Substitutions in a minibinder against a Microbispora cupin domain protein

The site on this cupin domain-containing protein from Microbispora posed a problem of mixed chemistry, with nonpolar side chains lying among polar groups and loop backbone. A binder had to cover the greasy surface without stripping water from polar atoms that it could not pair. All structures and binding effects were computed, and none was tested experimentally.

Target sequence: MTANAPTLTRTRLADIAHALATSPDEWIQRVRLSTDGRWYERLHSDDDHEIWLISWLPGQSTGFHDHGGSRGAFAVALGTLREHDVTVERDLHAGDAREFGPDYVHEVRNVSTAPAVSVHVYSPPLSTMSRYDLTDGRLTKVAEEGAEQW

Starting binder, 74 residues: QSLSPKEAAAIEKMFSPDVAKVFKELIEYGDKGDKKGQIKAIEEFIEKHKDSKDPEDRFALRFLKAMKEFLEAQ

In silico complex, binder last:
């Protein structure tokens, strides 16, 4: 049994995401696009958090998912993303950031007609992620992934 | 969804004029449903900058080539 990993606050996660998203020299040489689904790459990982860079062609989406008990934040670096939880939608533009608690379930999608880039931060680093379908107003778990799959 | 002044300002702050211009045009043509306009804007940027060594131009070229492929597959 491992001890509980240290964690960062939601505010700190949002600050990290926003700072990287608004500093293009930190990501422009790394970022790619993929027609086979979102492109993503881990920029950083240590005991208390990890950071992912993600790109999105129009229409690309995460589907509904959780974060395995980790807190999270993300910030839009380029373009526009729509965040949808079970009850609320919001559009996020370059420079906007969101943070959320360990039980949050959402879907993120590029609903625009141009590419998007975002920076995502999790604390502790992601260990699992469950995926959900929304049917008749209810989330139904349909898959679970472990960190070894990323 | 039309390009807002805030979105335009963010793109302009982040990128050089030519890179900012083409990303703004993608949104503007896309909001009108003008795929041909999007492709033409991409092709003009590629032709003008294809031999550039500037890291920002290299980034834009990679993204725009992938975006053109996506648009052509629609």
């Amino acid at each position: 049994m491992t001890a509980n990993a240290p964690t960062l606050t939601r505010t700190r996660l949002a600050d990290i995401a926003h700072a990287l998203a608004t500093s293009p020299d930190e990501w422009i040489q790394r970022v790619r696009l993929s027609t086979d689904g979102r492109w993503y790459e881990r920029l950083h990982s240590d005991d208390d958090h990890e950071i992912w860079l993600i790109s999105w062609l129009p229409g690309q989406s995460t589907g509904f998912h959780d974060h395995g008990g980790s807190r999270g934040a993300f910030a839009v670096a380029l373009g526009t993303l729509r965040e949808h939880d079970v009850t609320v939608e919001r559009d996020l533009h370059a420079g906007d950031a969101r943070e959320f608690g360990p039980d949050y379930v959402h879907e993120v999608r590029n609903v625009s007609t141009a590419p998007a880039v975002s920076v995502h931060v999790y604390s502790p680093p992601l260990s699992t992620m469950s995926r959900y379908d929304l049917t008749d107003g209810r989330l139904t778990k349909v898959a679970e992934e472990g960190a070894e799959q990323w | 969804q039309s390009l807002s002044p805030k979105e335009a300002a963010a793109i302009e702050k982040m990128f050089s004029p030519d890179v900012a211009k083409v990303f703004k045009e993608l949104i503007e043509y896309g909001d009108k449903g003008d795929k041909k306009g999007q492709i033409k804007a991409i092709e003009e940027f590629i032709e003008k900058h294809k031999d550039s060594k500037d890291p920002e131009d290299r980034f834009a070229l990679r993204f725009l080539k992938a975006m053109k492929e996506f648009l052509e597959a629609q």

In the starting model, binder helix 4 lay along a nonpolar stretch that included target Trp27, Ile28, Val31, Leu33 and Pro58, while helix 1 made polar contacts with target Thr80, His93 and Asp96. Each trial altered the binder and was compared with the baseline, the best design up to that point.

Trial 1. F70Y was evaluated for its effect on binding, and the prediction was unfavorable. Binder Phe70, in helix 4, rested against target Leu57 and Pro58. Tyrosine kept both contacts and added a hydrogen bond to the Pro58 backbone, which may not have repaid the cost of desolvating its hydroxyl. The baseline was retained.

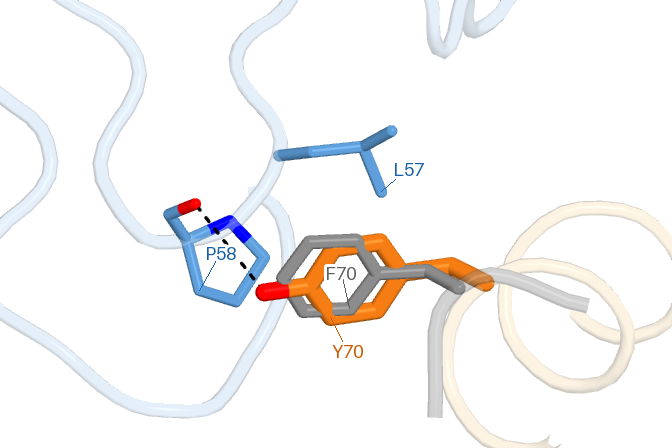
F70Y beside target Leu57 and Pro58, with the old side chain in gray, the new one in orange and target residues in blue. The close-ups each come from a single predicted structure, whose polar contacts are dashed; the text follows the consensus of the predictions, so the two can differ.

Trial 2. Owing to F23A, the complex was predicted to weaken greatly. Binder Phe23, in helix 2, had covered target Leu78, and with alanine the binder could not be placed reliably. Removing the ring probably left a cavity, either at the interface or between the binder's own helices.

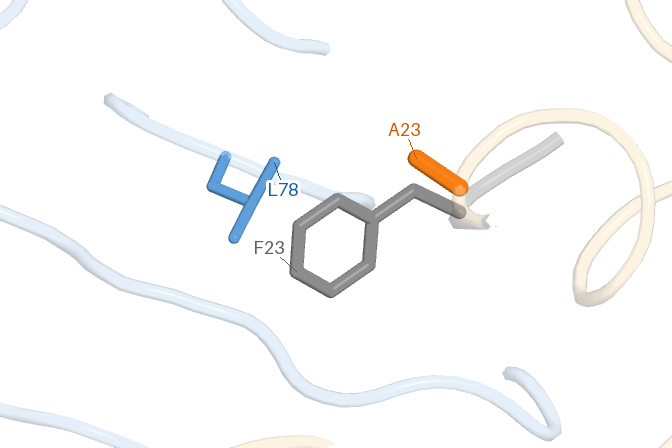
F23A and target Leu78.

Trial 3. Under G30Y, predicted binding was much worse. Binder Gly30, in helix 2, had only grazed target Thr113, and the tyrosine variant gave no dependable binding arrangement. The position may have had no room for a large ring.

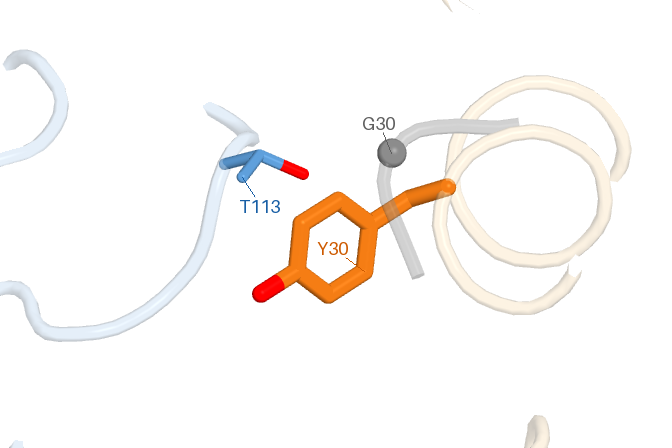
G30Y and target Thr113.

Trial 4. For F59I, the computed verdict was strongly unfavorable. Binder Phe59, in helix 4, had nestled against target Trp27, Ile28 and Val31, whereas the variant's position on the target was uncertain. Isoleucine is also nonpolar, so the reach and flat face of the ring likely mattered.

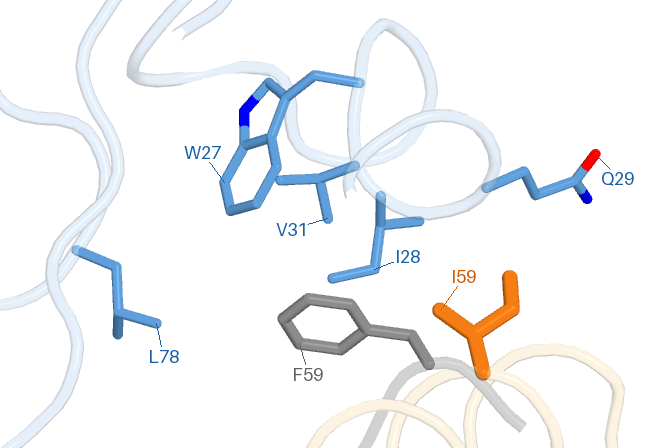
F59I among target Trp27, Ile28, Gln29, Val31 and Leu78.

Trial 5. With E7S/G30Y, the modeled complex weakened sharply. Binder Glu7, in helix 1, had hydrogen-bonded to target Thr80 and His93, and Gly30 had lain near target Thr113. No reliable arrangement emerged. Because G30Y alone had done the same, the trial revealed little about serine at position 7.

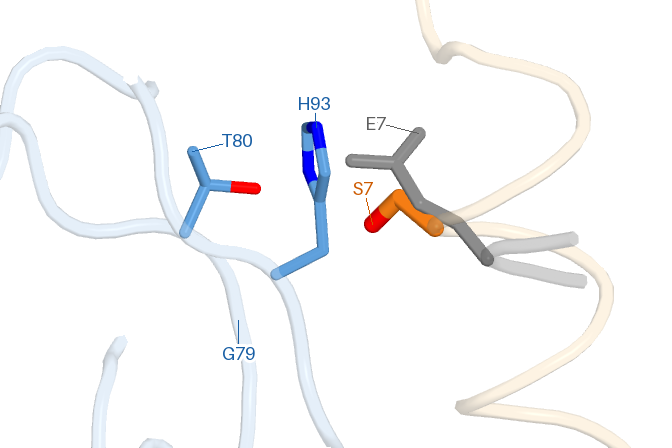
E7S near target Gly79, Thr80 and His93.

Trial 6. Under E56Q, binding was expected to be better. Binder Glu56, in helix 4, had brushed target Ile28, and glutamine lightly touched both Ile28 and Pro24. Elsewhere, binder Ala10 reached target Ala94, Phe15 reached Pro24, and Met14 exchanged Trp27 for Thr22. A neutral amide was plausibly easier than a carboxylate to hold beside nonpolar surface. E56Q entered the baseline.

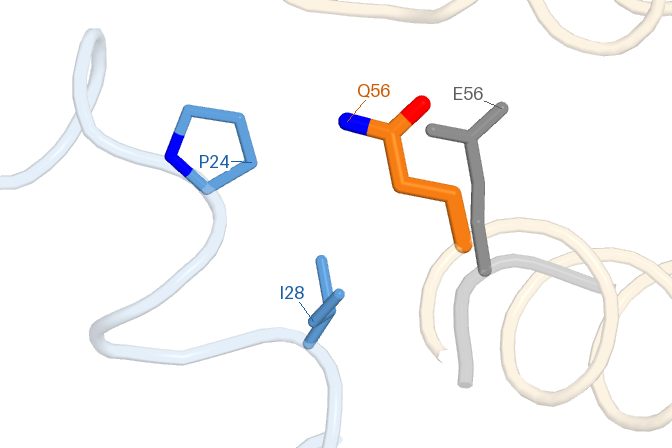
E56Q beside target Pro24 and Ile28.

Trial 7. A10Y was assessed next, and the prediction was favorable. Binder Ala10, in helix 1, had met only target Ala94, while tyrosine spread across Thr22, Ala94 and Gly95. The salt bridge from binder Lys6 to target Asp96 was lost, but the wider coverage apparently outweighed it. A10Y was carried forward alongside E56Q.

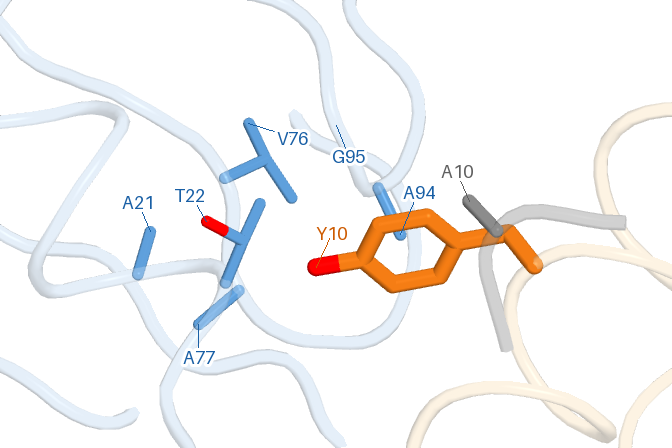
A10Y among target Ala21, Thr22, Val76, Ala77, Ala94 and Gly95.

Trial 8. Owing to M67I, the complex was computed to weaken greatly. Binder Met67, in helix 4, had spanned target Pro58 and Pro115. Isoleucine kept Pro115 but traded Pro58 for Leu33, and a new hydrogen bond from the binder Gly30 backbone to target Thr113 did not compensate. A long, flexible nonpolar chain seemed to suit the space between the prolines better.

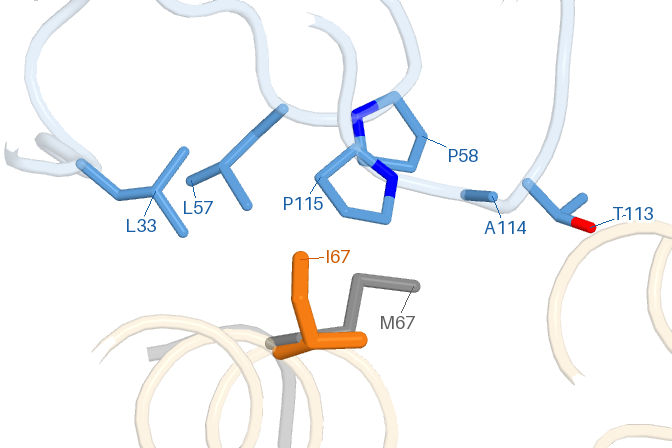
M67I with target Leu33, Leu57, Pro58, Thr113, Ala114 and Pro115.

Trial 9. Under F70Y, now made on the E56Q/A10Y baseline, predicted binding was again worse. Like phenylalanine, tyrosine contacted target Leu57 and Pro58, but this time it formed no hydrogen bond. The result was consistent with a penalty for placing a hydroxyl at this nonpolar patch.

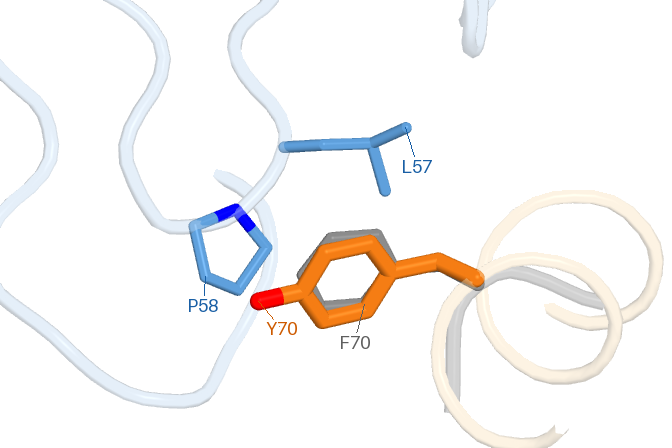
F70Y against target Leu57 and Pro58.

Trial 10. For F70M, the modeled effect was strongly unfavorable. Methionine held target Pro58 but lost Leu57. New contacts from binder Phe23, Leu26 and Pro55 to target Pro115, Ala114 and Gln29, respectively, did not offset the change. The aromatic ring appeared necessary to cover Leu57 and Pro58 together.

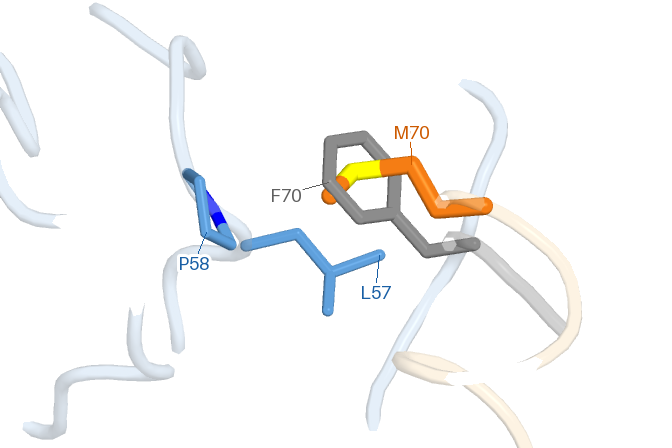
F70M with target Leu57 and Pro58.

Trial 11. With Q1M, the complex was predicted to hold about as before. Gln1, at the binder's amino terminus, had no persistent target contact, while methionine lay against target Thr80 and Ser112. Contacts made by a presumably mobile chain end seemed to add little, and the substitution was not kept.

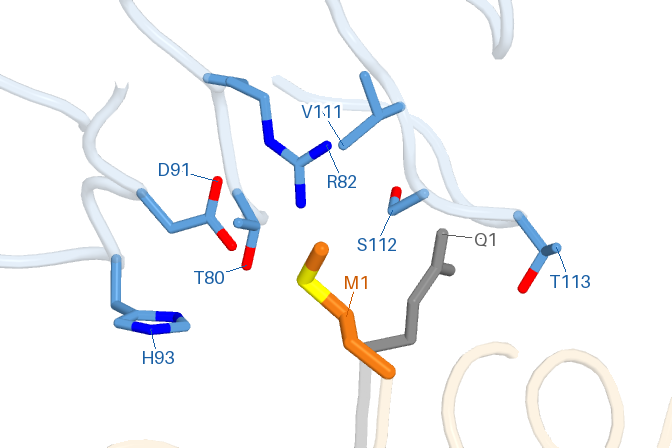
Q1M near target Thr80, Arg82, Asp91, His93, Val111, Ser112 and Thr113.

Trial 12. Under D31E, computed binding was essentially unaffected. At binder position 31, in helix 2, both aspartate and glutamate made only glancing contact with target Thr113. The longer side chain kept the same charge and found no new partner, so the baseline stood.

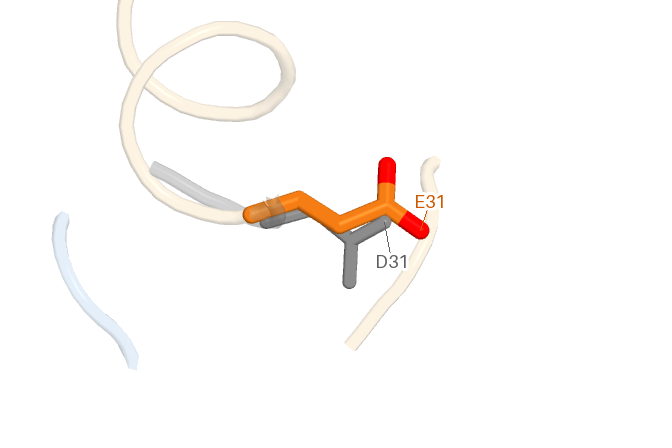
D31E, with no target residue close enough to be drawn.

Trial 13. Y10W/M67Q was evaluated as a pair, and the prediction was unfavorable. The binder sat differently on the target. Its Trp10 touched target Pro24 instead of Thr22, Ala94 and Gly95, while its Gln67 left Pro58 and Pro115 to lie against Leu33 and hydrogen-bond to that residue's backbone. Both original sets of contacts were lost, and neither substitution could be blamed separately.

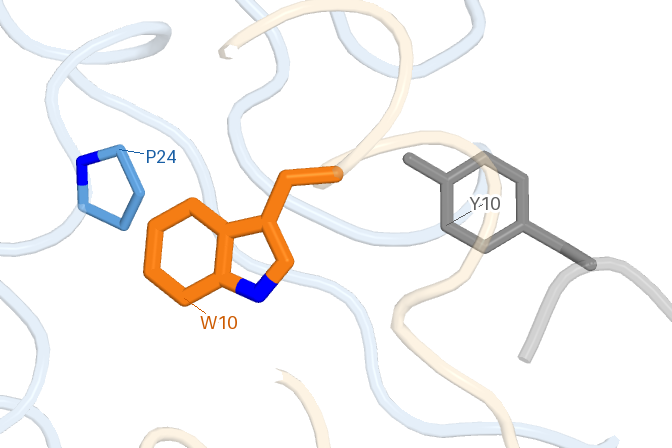
Y10W and target Pro24, with the old binder superimposed on the new pose.

Trial 14. Owing to Q1E/F70L, the complex was expected to weaken greatly. Binder Glu1 gained a contact with target Ser112, while Leu70 kept target Pro58 and lost Leu57. Added contacts elsewhere, with target Ile28, Gln29 and Pro115, did not make up the difference. The resemblance to F70M pointed to the missing ring, although the two substitutions were not separated.

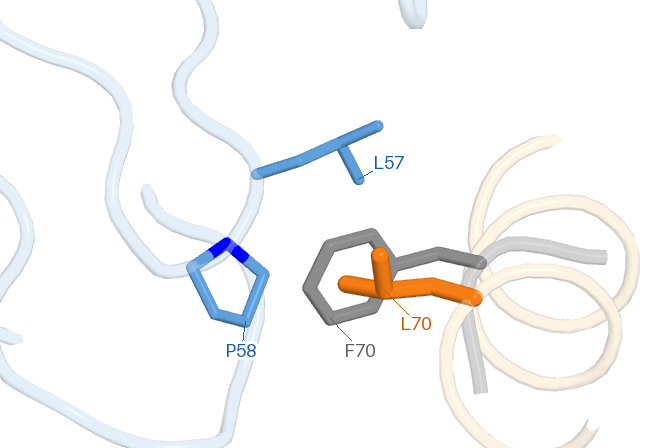
F70L with target Leu57 and Pro58.

Trial 15. Under A66W, modeled binding was much worse. Binder Ala66, in helix 4, sat against target Leu33, and tryptophan extended to Thr35 as well. However, binder Arg62 and Phe63 both lost contact with target Arg32, and the hydrogen bond from binder Gln38 moved off the target Thr113 backbone. The bulky indole probably pushed helix 4 out of its close fit.

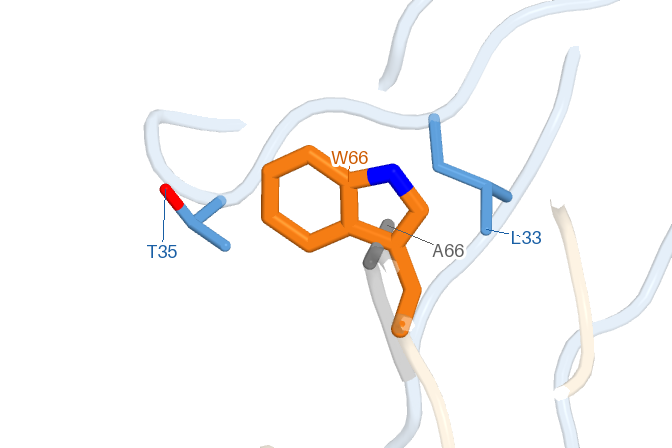
A66W against target Leu33 and Thr35.

Trial 16. For E7M/F15Y, the computed verdict was favorable. Binder Met7 stayed against target His93 but gave up the glutamate's hydrogen bonds to Thr80 and His93. Tyr15, in the loop after binder helix 1, kept the phenylalanine's contacts with target Pro24, Trp27 and Leu78 and added a hydrogen bond to the Ala77 backbone. Binder Arg62 also gained one to the target Val31 backbone. The paired hydroxyl, the removal of a partly buried charge, or both could have explained the gain. Both substitutions were kept.

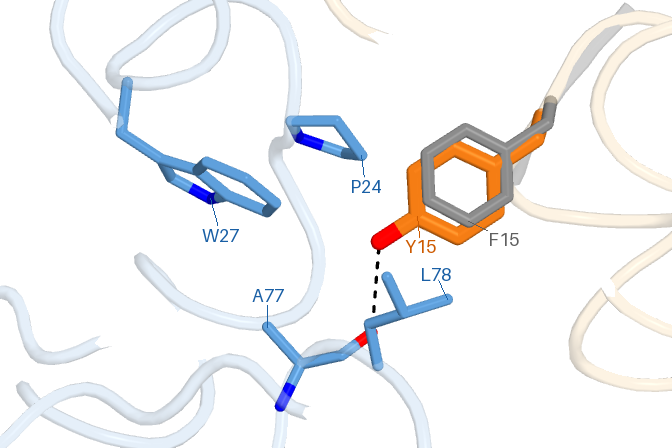
F15Y among target Pro24, Trp27, Ala77 and Leu78.

The best design overall carried E7M/A10Y/F15Y/E56Q. It was predicted to bind far better than the starting design, and its interface was modeled with confidence.

Final binder: QSLSPKMAAYIEKMYSPDVAKVFKELIEYGDKGDKKGQIKAIEEFIEKHKDSKDPQDRFALRFLKAMKEFLEAQ

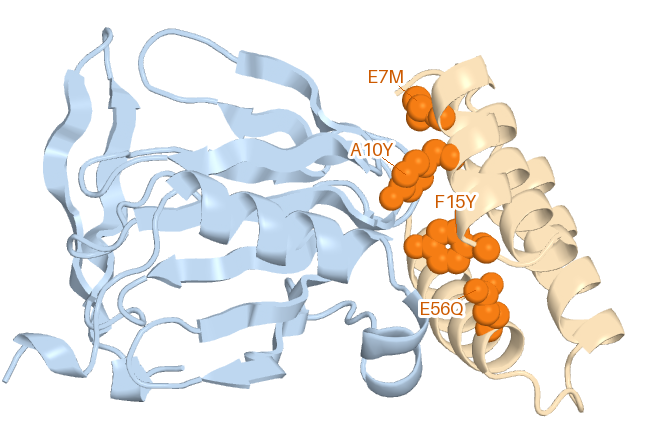
The final complex, with the target in pale blue, the binder in pale orange and side chains that differ from the start as orange spheres.

Overall, the predictions favored a closely fitted nonpolar core on binder helix 4: Phe59 against target Trp27, Ile28 and Val31, Met67 across Pro58 and Pro115, and Phe70 over Leu57 and Pro58. Binder Phe23 on target Leu78 was similarly important. Binder Phe63 lay centrally, against target Val31, Arg32, Leu33, Leu78, Pro115 and Val117, but was never varied, nor were the hydrogen-bonding Gln38 and Arg62.

Around that core, the models favored tyrosine at binder position 10, a neutral amide at 56, and Met7 together with a Tyr15 whose hydroxyl reached target backbone. Single substitutions at positions 1 and 31 made little difference. The predictions argued against large rings at 30 and 66, a hydroxyl at 70, and smaller or branched replacements for the core side chains, even when these brought new contacts elsewhere.